Biochemist: Which surface does this nanobody cover on its target, the DUF4864 domain-containing protein from Rhodobacterales?

The target sequence is: MRLIPALLLTLTLALPRPVWAEPEAVKQVIRDQIAAFQVDDFTTAFGYATDKIQGLFGTPQNFGQMVQRGYPMVWRPTALTFLSTKDHPGGVVQSIEVQDRKGRRYVLDYLVLDTDAGWRIDGVFLRPPSDVGV

The starting nanobody is: QVQLVESGGGMVQPGGSLRLSCAASGFTFSDGWSSWVRRAPGKGPEWVSTIMAYLGAASYAESVEGRFTISRDNAKNTLYLQMNSLKPEDTALYYCAKFGRDENGLLSFYWGQGTQVTVSS

Predicted structure:
């Protein structure tokens, strides 16, 4: 969906709105990667990682195994909420909250970089419960 | 500045053991996650093991589970990989990787230069 840019305060016709800059594009990358995890499409999920992360794990299968064993709350979340977006050198840090099958909540910080190939996930930081509760 | 320096590699016979170390400066192993990844000659990278700082949970590739143990010593700011029952297919350059907050509080992902492990008779 796109619209002519709405820098003016007037309403435009039903033209598609331009996708706003980094906040919405970053959130969409995170949504799309988690959606890929939900169906075990590790090839697609791997494509949302930076070249550095792809180089580290080598294959979608190795990456998927790490996610399944080390980050199960983003492999199969039952709920996803976007929290703050903060500037970071080369990109942003997007905080999210996810819920697992047992109803436990987790806050994660996604480092998302603005690369030549688009926005890519360079790492996921799981906050300890004290940072979440305080 | 962030540095990760691996050590403890060497030559060992099949069935032997080695302990790899990864010393960090510029950030700590007390937060984020840390991994071991290996690259055999002429092959792409293969994930070996990850430890999460908060959960303390360790995970392993199927090929090494039961033989390798990842651990950390926060006081020494060092990550370890204990490798037992080594096989010729474990021959590789072993890298540590770290994602966490650096000295300035910024999330950073880095990996080291690697240490060579050679398993041969």
């Amino acid at each position: 969906m796109r619209l002519i840019p709405a820098l003016l305060l007037t309403l435009t016709l039903a033209l598609p709105r331009p996708v706003w800059a980094e906040p919405e594009a970053v959130k969409q990358v995170i949504r799309d990667q988690i959606a890929a995890f939900q169906v075990d499409d590790f090839t697609t999920a791997f494509g949302y990682a930076t070249d550095k992360i792809q180089g580290l794990f080598g294959t979608p299968q190795n990456f998927g195994q790490m996610v399944q064993r080390g980050y199960p709350m983003v492999w199969r979340p039952t709920a996803l909420t976007f929290l703050s977006t903060k500037d970071h050198p080369g990109g942003v840090v997007q905080s999210i909250e996810v819920q697992d099958r047992k109803g436990r909540r987790y806050v994660l910080d996604y480092l998302v970089l603005d690369t030549d190939a688009g926005w890519r996930i360079d790492g996921v930081f799981l906050r300890p419960p004290s940072d979440v509760g305080v | 500045q962030v540095q990760l320096v691996e050590s403890g590699g060497g030559m060992v016979q099949p069935g032997g053991s080695l302990r790899l170390s990864c010393a960090a400066s510029g950030f700590t192993f007390s937060d984020g996650w840390s991994s071991w990844v290996r690259r055999a000659p002429g092959k792409g990278p293969e994930w070996v093991s990850t430890i999460m700082a908060y959960l303390g949970a360790a995970s392993y590739a199927e090929s090494v589970e039961g033989r390798f143990t990842i651990s950390r010593d926060n006081a020494k700011n060092t990550l370890y990989l204990q490798m037992n029952s080594l096989k010729p297919e474990d021959t590789a350059l072993y890298y540590c990787a770290k994602f966490g907050r650096d000295e300035n509080g910024l999330l950073s992902f880095y990996w080291g230069q690697g240490t060579q492990v050679t398993v041969s008779s």

Structural biologist: It covers a helical patch bearing Leu56, Met66 and Arg69, strands bearing Val93, Asp109 and Phe125, and nearby loops. Numbering is sequential along each chain, with no antibody scheme. All structures and outcomes here are computed, and none has been checked by experiment.

Biochemist: What does L55F+F99L+F109Y do?

Structural biologist: It scores far below the starting design, our initial reference. Binder Phe99 normally lies against target Leu111 and Gly123 through Phe125, Phe109 against a helix, and Leu55 against target Leu126. The mutant cannot be placed reliably, so no single loss can be blamed.

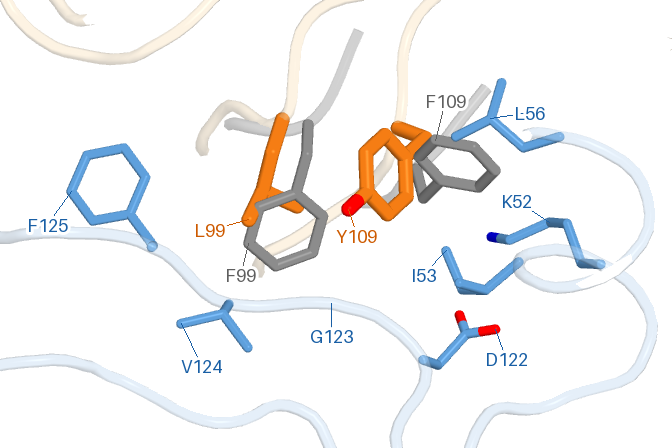
F99L and F109Y near target Lys52, Leu56 and Phe125, with old side chains gray, new ones orange and target residues blue. The close-ups each come from a single predicted structure, whose polar contacts are dashed; a bond that most other predictions lack is treated as absent in the text.

Biochemist: And F99A+L107M+F109L?

Structural biologist: Predicted binding is weaker. Ala99 reaches only target Phe125, and Leu109 gives up target Ile53 and Leu56. Met107 adds contact with target Asp109, apparently too little to offset two missing aromatic rings.

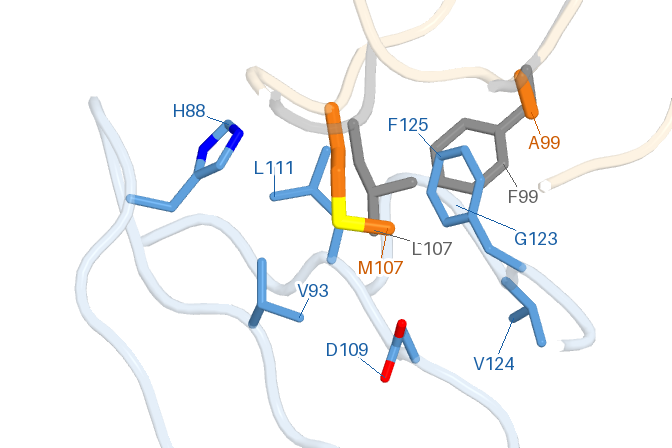
L107M and F99A beside target His88, Asp109 and Phe125.

Biochemist: How does F29I+R101Y fare?

Structural biologist: The modelled interface improves, and this becomes the reference. Tyr101 trades arginine's salt bridge with target Asp131 for a hydrogen bond to target Asp109, while staying against Phe125. Tyrosine plausibly suits a spot with both an aromatic ring and a carboxylate. Binder position 29 has no consistent contact either way, though an indirect contribution is possible.

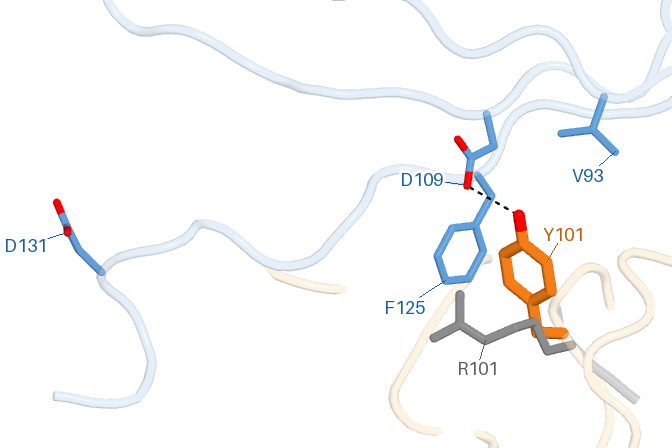
R101Y with target Asp109, Phe125 and Asp131.

Biochemist: What about W33L+L106S+L107D?

Structural biologist: The calculation strongly disfavors it and finds no dependable arrangement. In the reference, Trp33 meets target Ile53, Leu56 and Tyr71 and hydrogen-bonds to the Val124 backbone, while the leucines cover target His88, Pro89, Val93 and Phe125. Smaller or polar replacements probably sacrifice too much nonpolar contact.

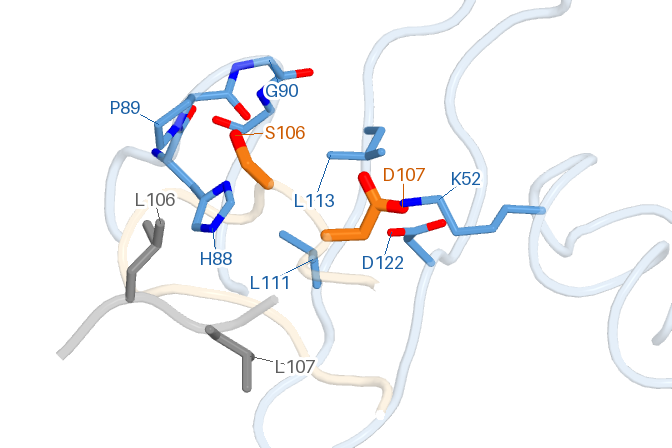
L107D and L106S overlaid on the earlier pose, near target His88, Pro89 and Leu111.

Biochemist: What happens with G32V+A97Y+Y101M?

Structural biologist: The modelled interface deteriorates sharply, leaving no trustworthy pose. Methionine cannot reproduce Tyr101's hydrogen bond to target Asp109. Binder Gly32 and Ala97 have little or no target contact, and enlarging them might disturb the nanobody's own loops.

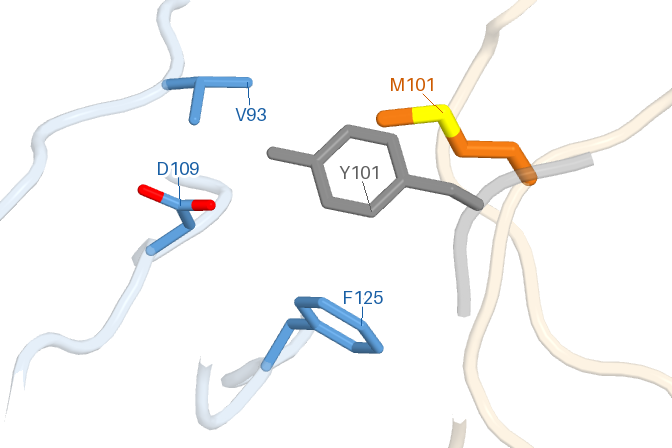
Y101M beside target Val93, Asp109 and Phe125.

Biochemist: And A97G+L107D?

Structural biologist: Predicted binding is much weaker, and the placement is uncertain. Aspartate would put a charge where Leu107 meets the nonpolar target residues Val93 and Phe125. That looks costly, although glycine could also loosen the base of CDR3.

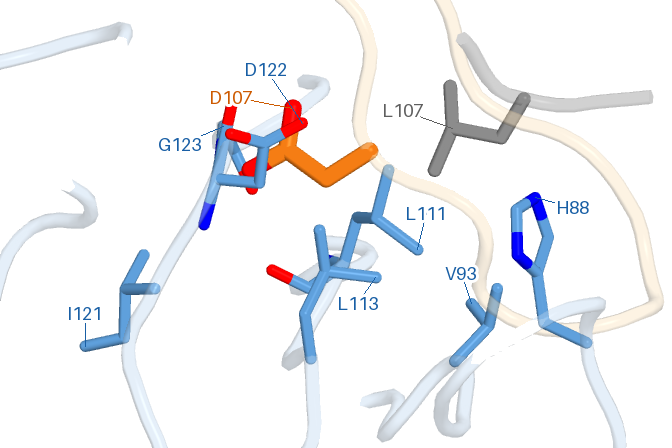
L107D superimposed on the earlier pose, near target His88, Val93 and Leu111.

Biochemist: Where does M52I+A97K land?

Structural biologist: About level with the reference, so neither substitution is kept. Ile52 preserves methionine's contacts with target Gly70 and Tyr71, and Lys97 only grazes target Leu56. Gains and losses elsewhere appear to cancel.

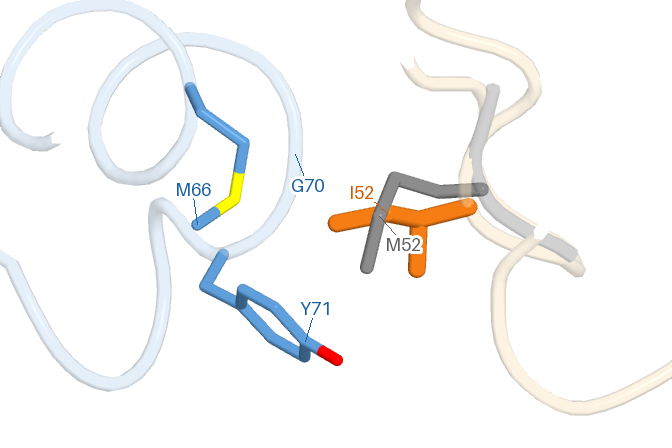
M52I with target Met66, Gly70 and Tyr71.

Biochemist: What does L106D+L107I give?

Structural biologist: The modelled interaction gets much weaker, with no reliable complex to inspect. Aspartate replaces a leucine resting on target His88 and Pro89, while isoleucine branches closer to the backbone and may fit poorly beside target Val93. Either could contribute.

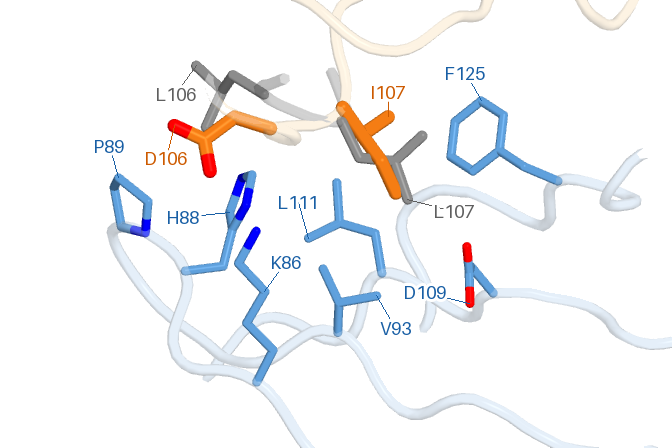
L107I and L106D near target His88, Pro89 and Val93.

Biochemist: How about M52H+L106W+L107F?

Structural biologist: It scores far below the reference. Trp106 keeps its position's contacts, Phe107 touches more of the target's strands, and His52 hydrogen-bonds to the target Gly70 backbone but leaves Tyr71. Meanwhile, binder Trp33 loses target Ile53, Leu56 and its bond to Val124. The added bulk may shift the nanobody at Trp33's expense.

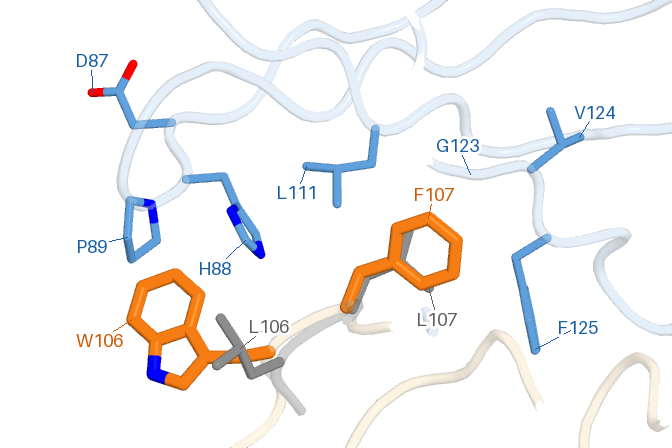
L107F and L106W with target His88, Pro89 and Phe125.

Biochemist: And S35Y+Y101D?

Structural biologist: This mutant is heavily disfavored by the calculation, and its position is unresolved. Asp101 removes the ring beside target Phe125 and may repel target Asp109. Tyr35 could also be cramped where serine just brushes target Leu56.

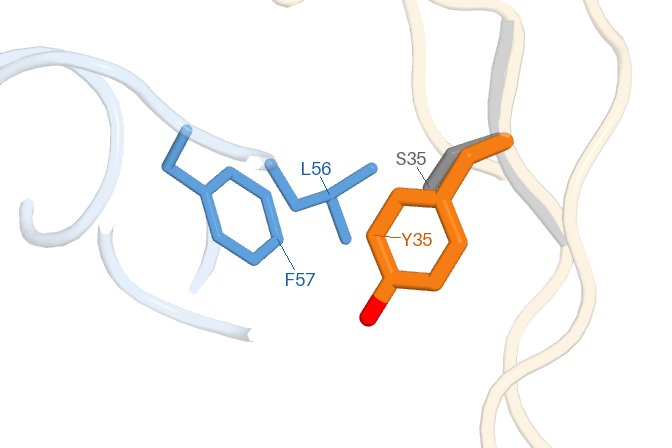
S35Y laid onto the earlier pose, beside target Leu56 and Phe57.

Biochemist: What comes of D31S+F99V?

Structural biologist: Much weaker predicted binding. Ser31 still touches target Phe125, but Val99 loses target Leu111 and Phe125, and binder Trp33, Leu55 and Tyr60 shed contacts too. Valine seems too short to span the surface that phenylalanine covers.

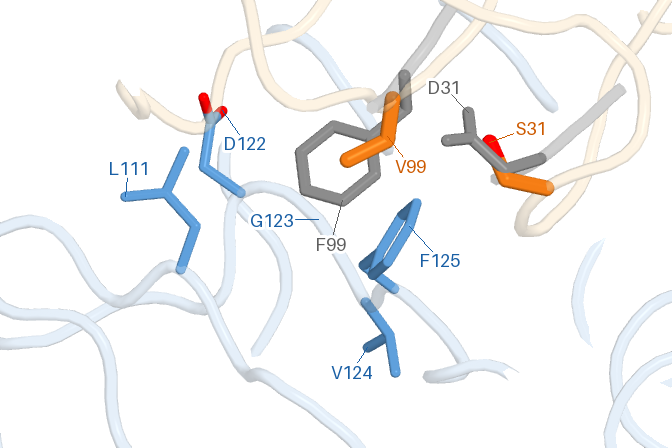
F99V and D31S near target Leu111, Val124 and Phe125.

Biochemist: What about D31E+M52E+L55T?

Structural biologist: The modelled interaction gets stronger, making this the new reference. The longer Glu31 reaches target Pro128 as well as Phe125. Glu52 hydrogen-bonds to target Tyr71 and contacts Leu126, from which Thr55 largely withdraws. Glutamate offers both a nonpolar stem and a hydrogen-bonding tip, which may explain the gain, but the credit belongs to the set.

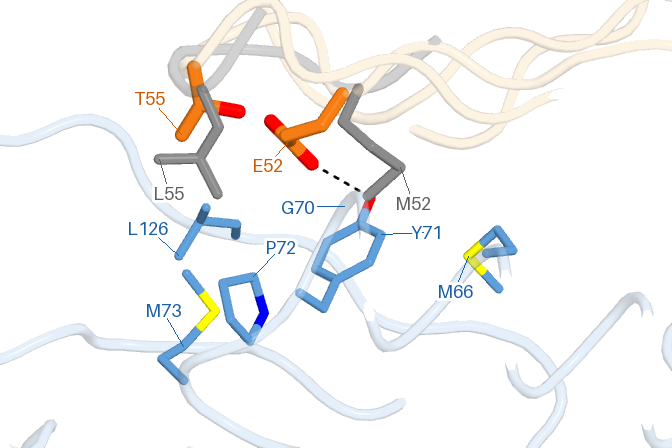
M52E and L55T with target Gly70, Tyr71 and Leu126.

Biochemist: How does E52M+L106E compare?

Structural biologist: It scores below the new reference. Restoring Met52 removes that position's hydrogen bond to target Tyr71 and its contact with Leu126, though binder Trp33 now bonds to Tyr71. Glu106 only skims target His88 and Pro89. This pair alone cannot separate the effects.

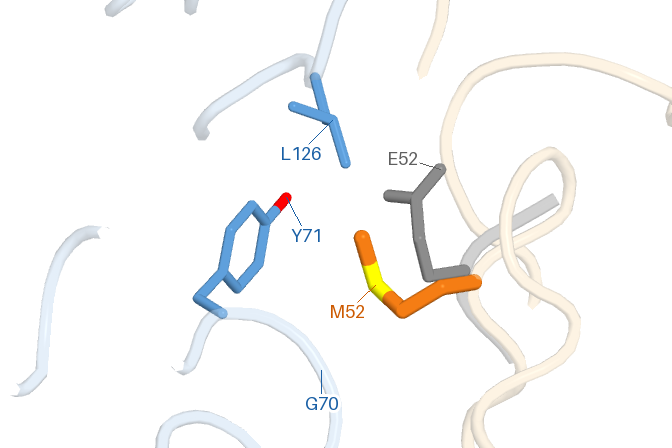
E52M beside target Gly70, Tyr71 and Leu126.

Biochemist: And A58R+L107Y?

Structural biologist: The modelled interface deteriorates. Tyr107 gains a hydrogen bond to target Asp109 while binder Tyr101 loses its own, suggesting that the tyrosines compete for one partner. Arg58, like the alanine before it, hardly engages target Arg69, but does bring a like charge nearby.

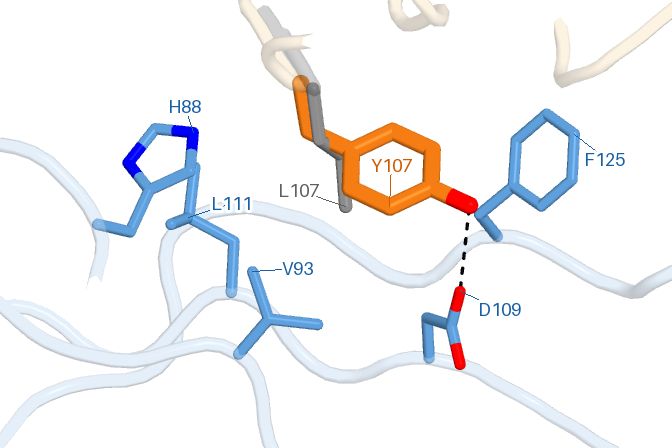
L107Y with target Val93, Asp109 and Phe125.

Biochemist: What does S59E+Y101R do?

Structural biologist: Predicted binding is weaker. Glu59 forms a salt bridge with target Arg69, but binder Glu65 loses its bridge to the same residue. Arg101 returns to target Asp131 and gives up the bond to target Asp109. The new charge pairs seem merely to replace existing interactions.

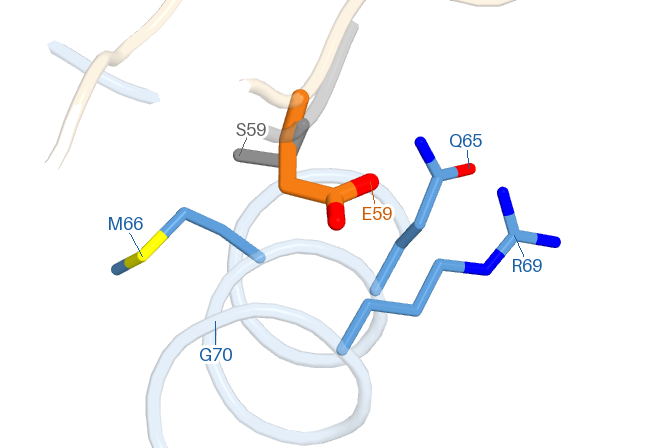
S59E near target Gln65, Met66 and Arg69.

Biochemist: How does E31F+S59F+F99Y fare?

Structural biologist: The calculation strongly disfavors it. Phe31 adds target Val134, and Phe59 exchanges target Met66 for Gly70. Tyr99, however, loses target Leu111 and Phe125, just as valine does. Its hydroxyl may be unwelcome on that nonpolar patch, though the other substitutions could share the blame.

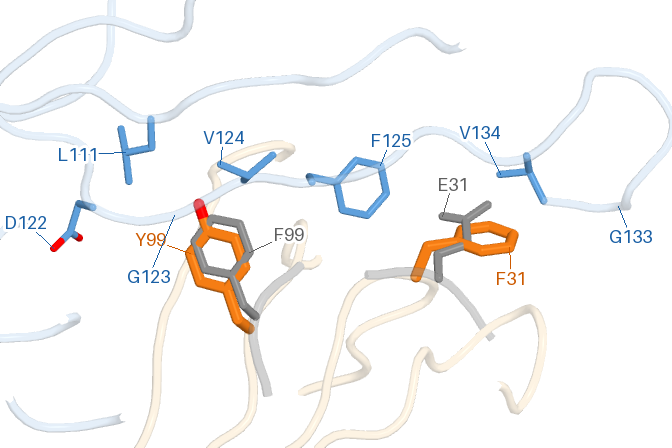
F99Y and E31F with target Leu111, Phe125 and Val134.

Biochemist: And E103D+L106E?

Structural biologist: Predicted binding is essentially unchanged, and the reference stays. Binder position 103 makes no lasting contact, and Glu106 loosens its hold on target His88 and Pro89 at little apparent cost. That points to E52M as the likelier problem in E52M+L106E.

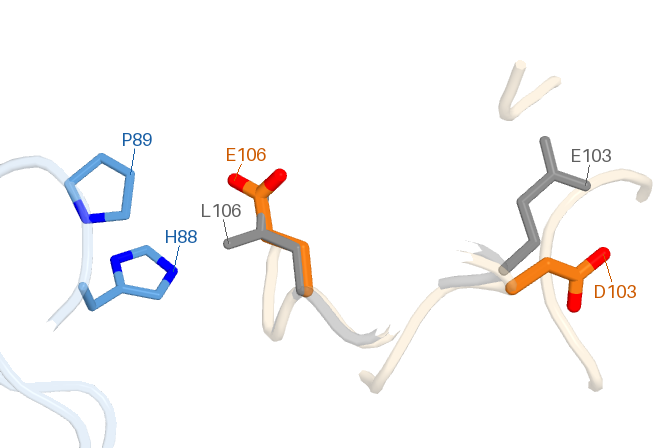
L106E and E103D with target His88 and Pro89.

Biochemist: Which design comes out best overall?

Structural biologist: The one carrying F29I+D31E+M52E+L55T+R101Y. It scores far above the start, and its interface is confidently predicted.

Its sequence is: QVQLVESGGGMVQPGGSLRLSCAASGFTISEGWSSWVRRAPGKGPEWVSTIEAYTGAASYAESVEGRFTISRDNAKNTLYLQMNSLKPEDTALYYCAKFGYDENGLLSFYWGQGTQVTVSS

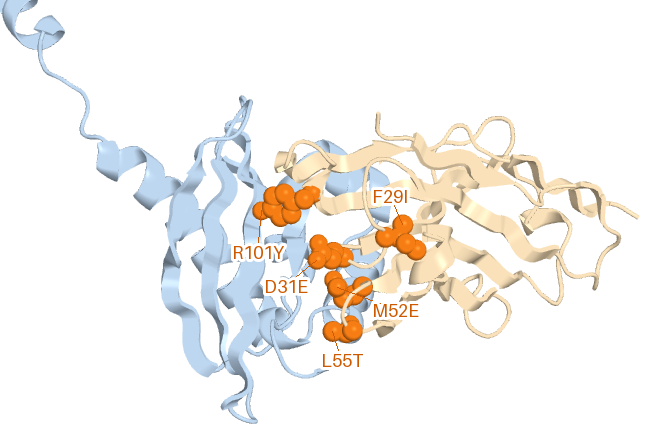
The whole final complex, with the target pale blue, the binder pale orange and side chains that differ from the start as orange spheres.

Biochemist: So what does this target want from a binder?

Structural biologist: The predictions favor a closely fitted nonpolar center. Binder Phe99 and Leu107 cover the strands around target Phe125, while binder Trp33, Val37, Trp47, Phe109 and Trp111 surround target Leu56. Around that center they favor side chains that combine packing with a hydrogen bond, namely Tyr101 for target Asp109 and Glu52 for target Tyr71. Binder Glu31 extends to target Pro128, and binder Glu65 pairs with target Arg69.

Every mutant replacing Phe99 or Leu107 is disfavored, even with similar side chains, although those substitutions always come with others. Binder position 106 appears more forgiving, at least of glutamate. The predictions argue against shrinking, enlarging or charging that central pair, and against adding polar groups that only take a partner from another binder residue.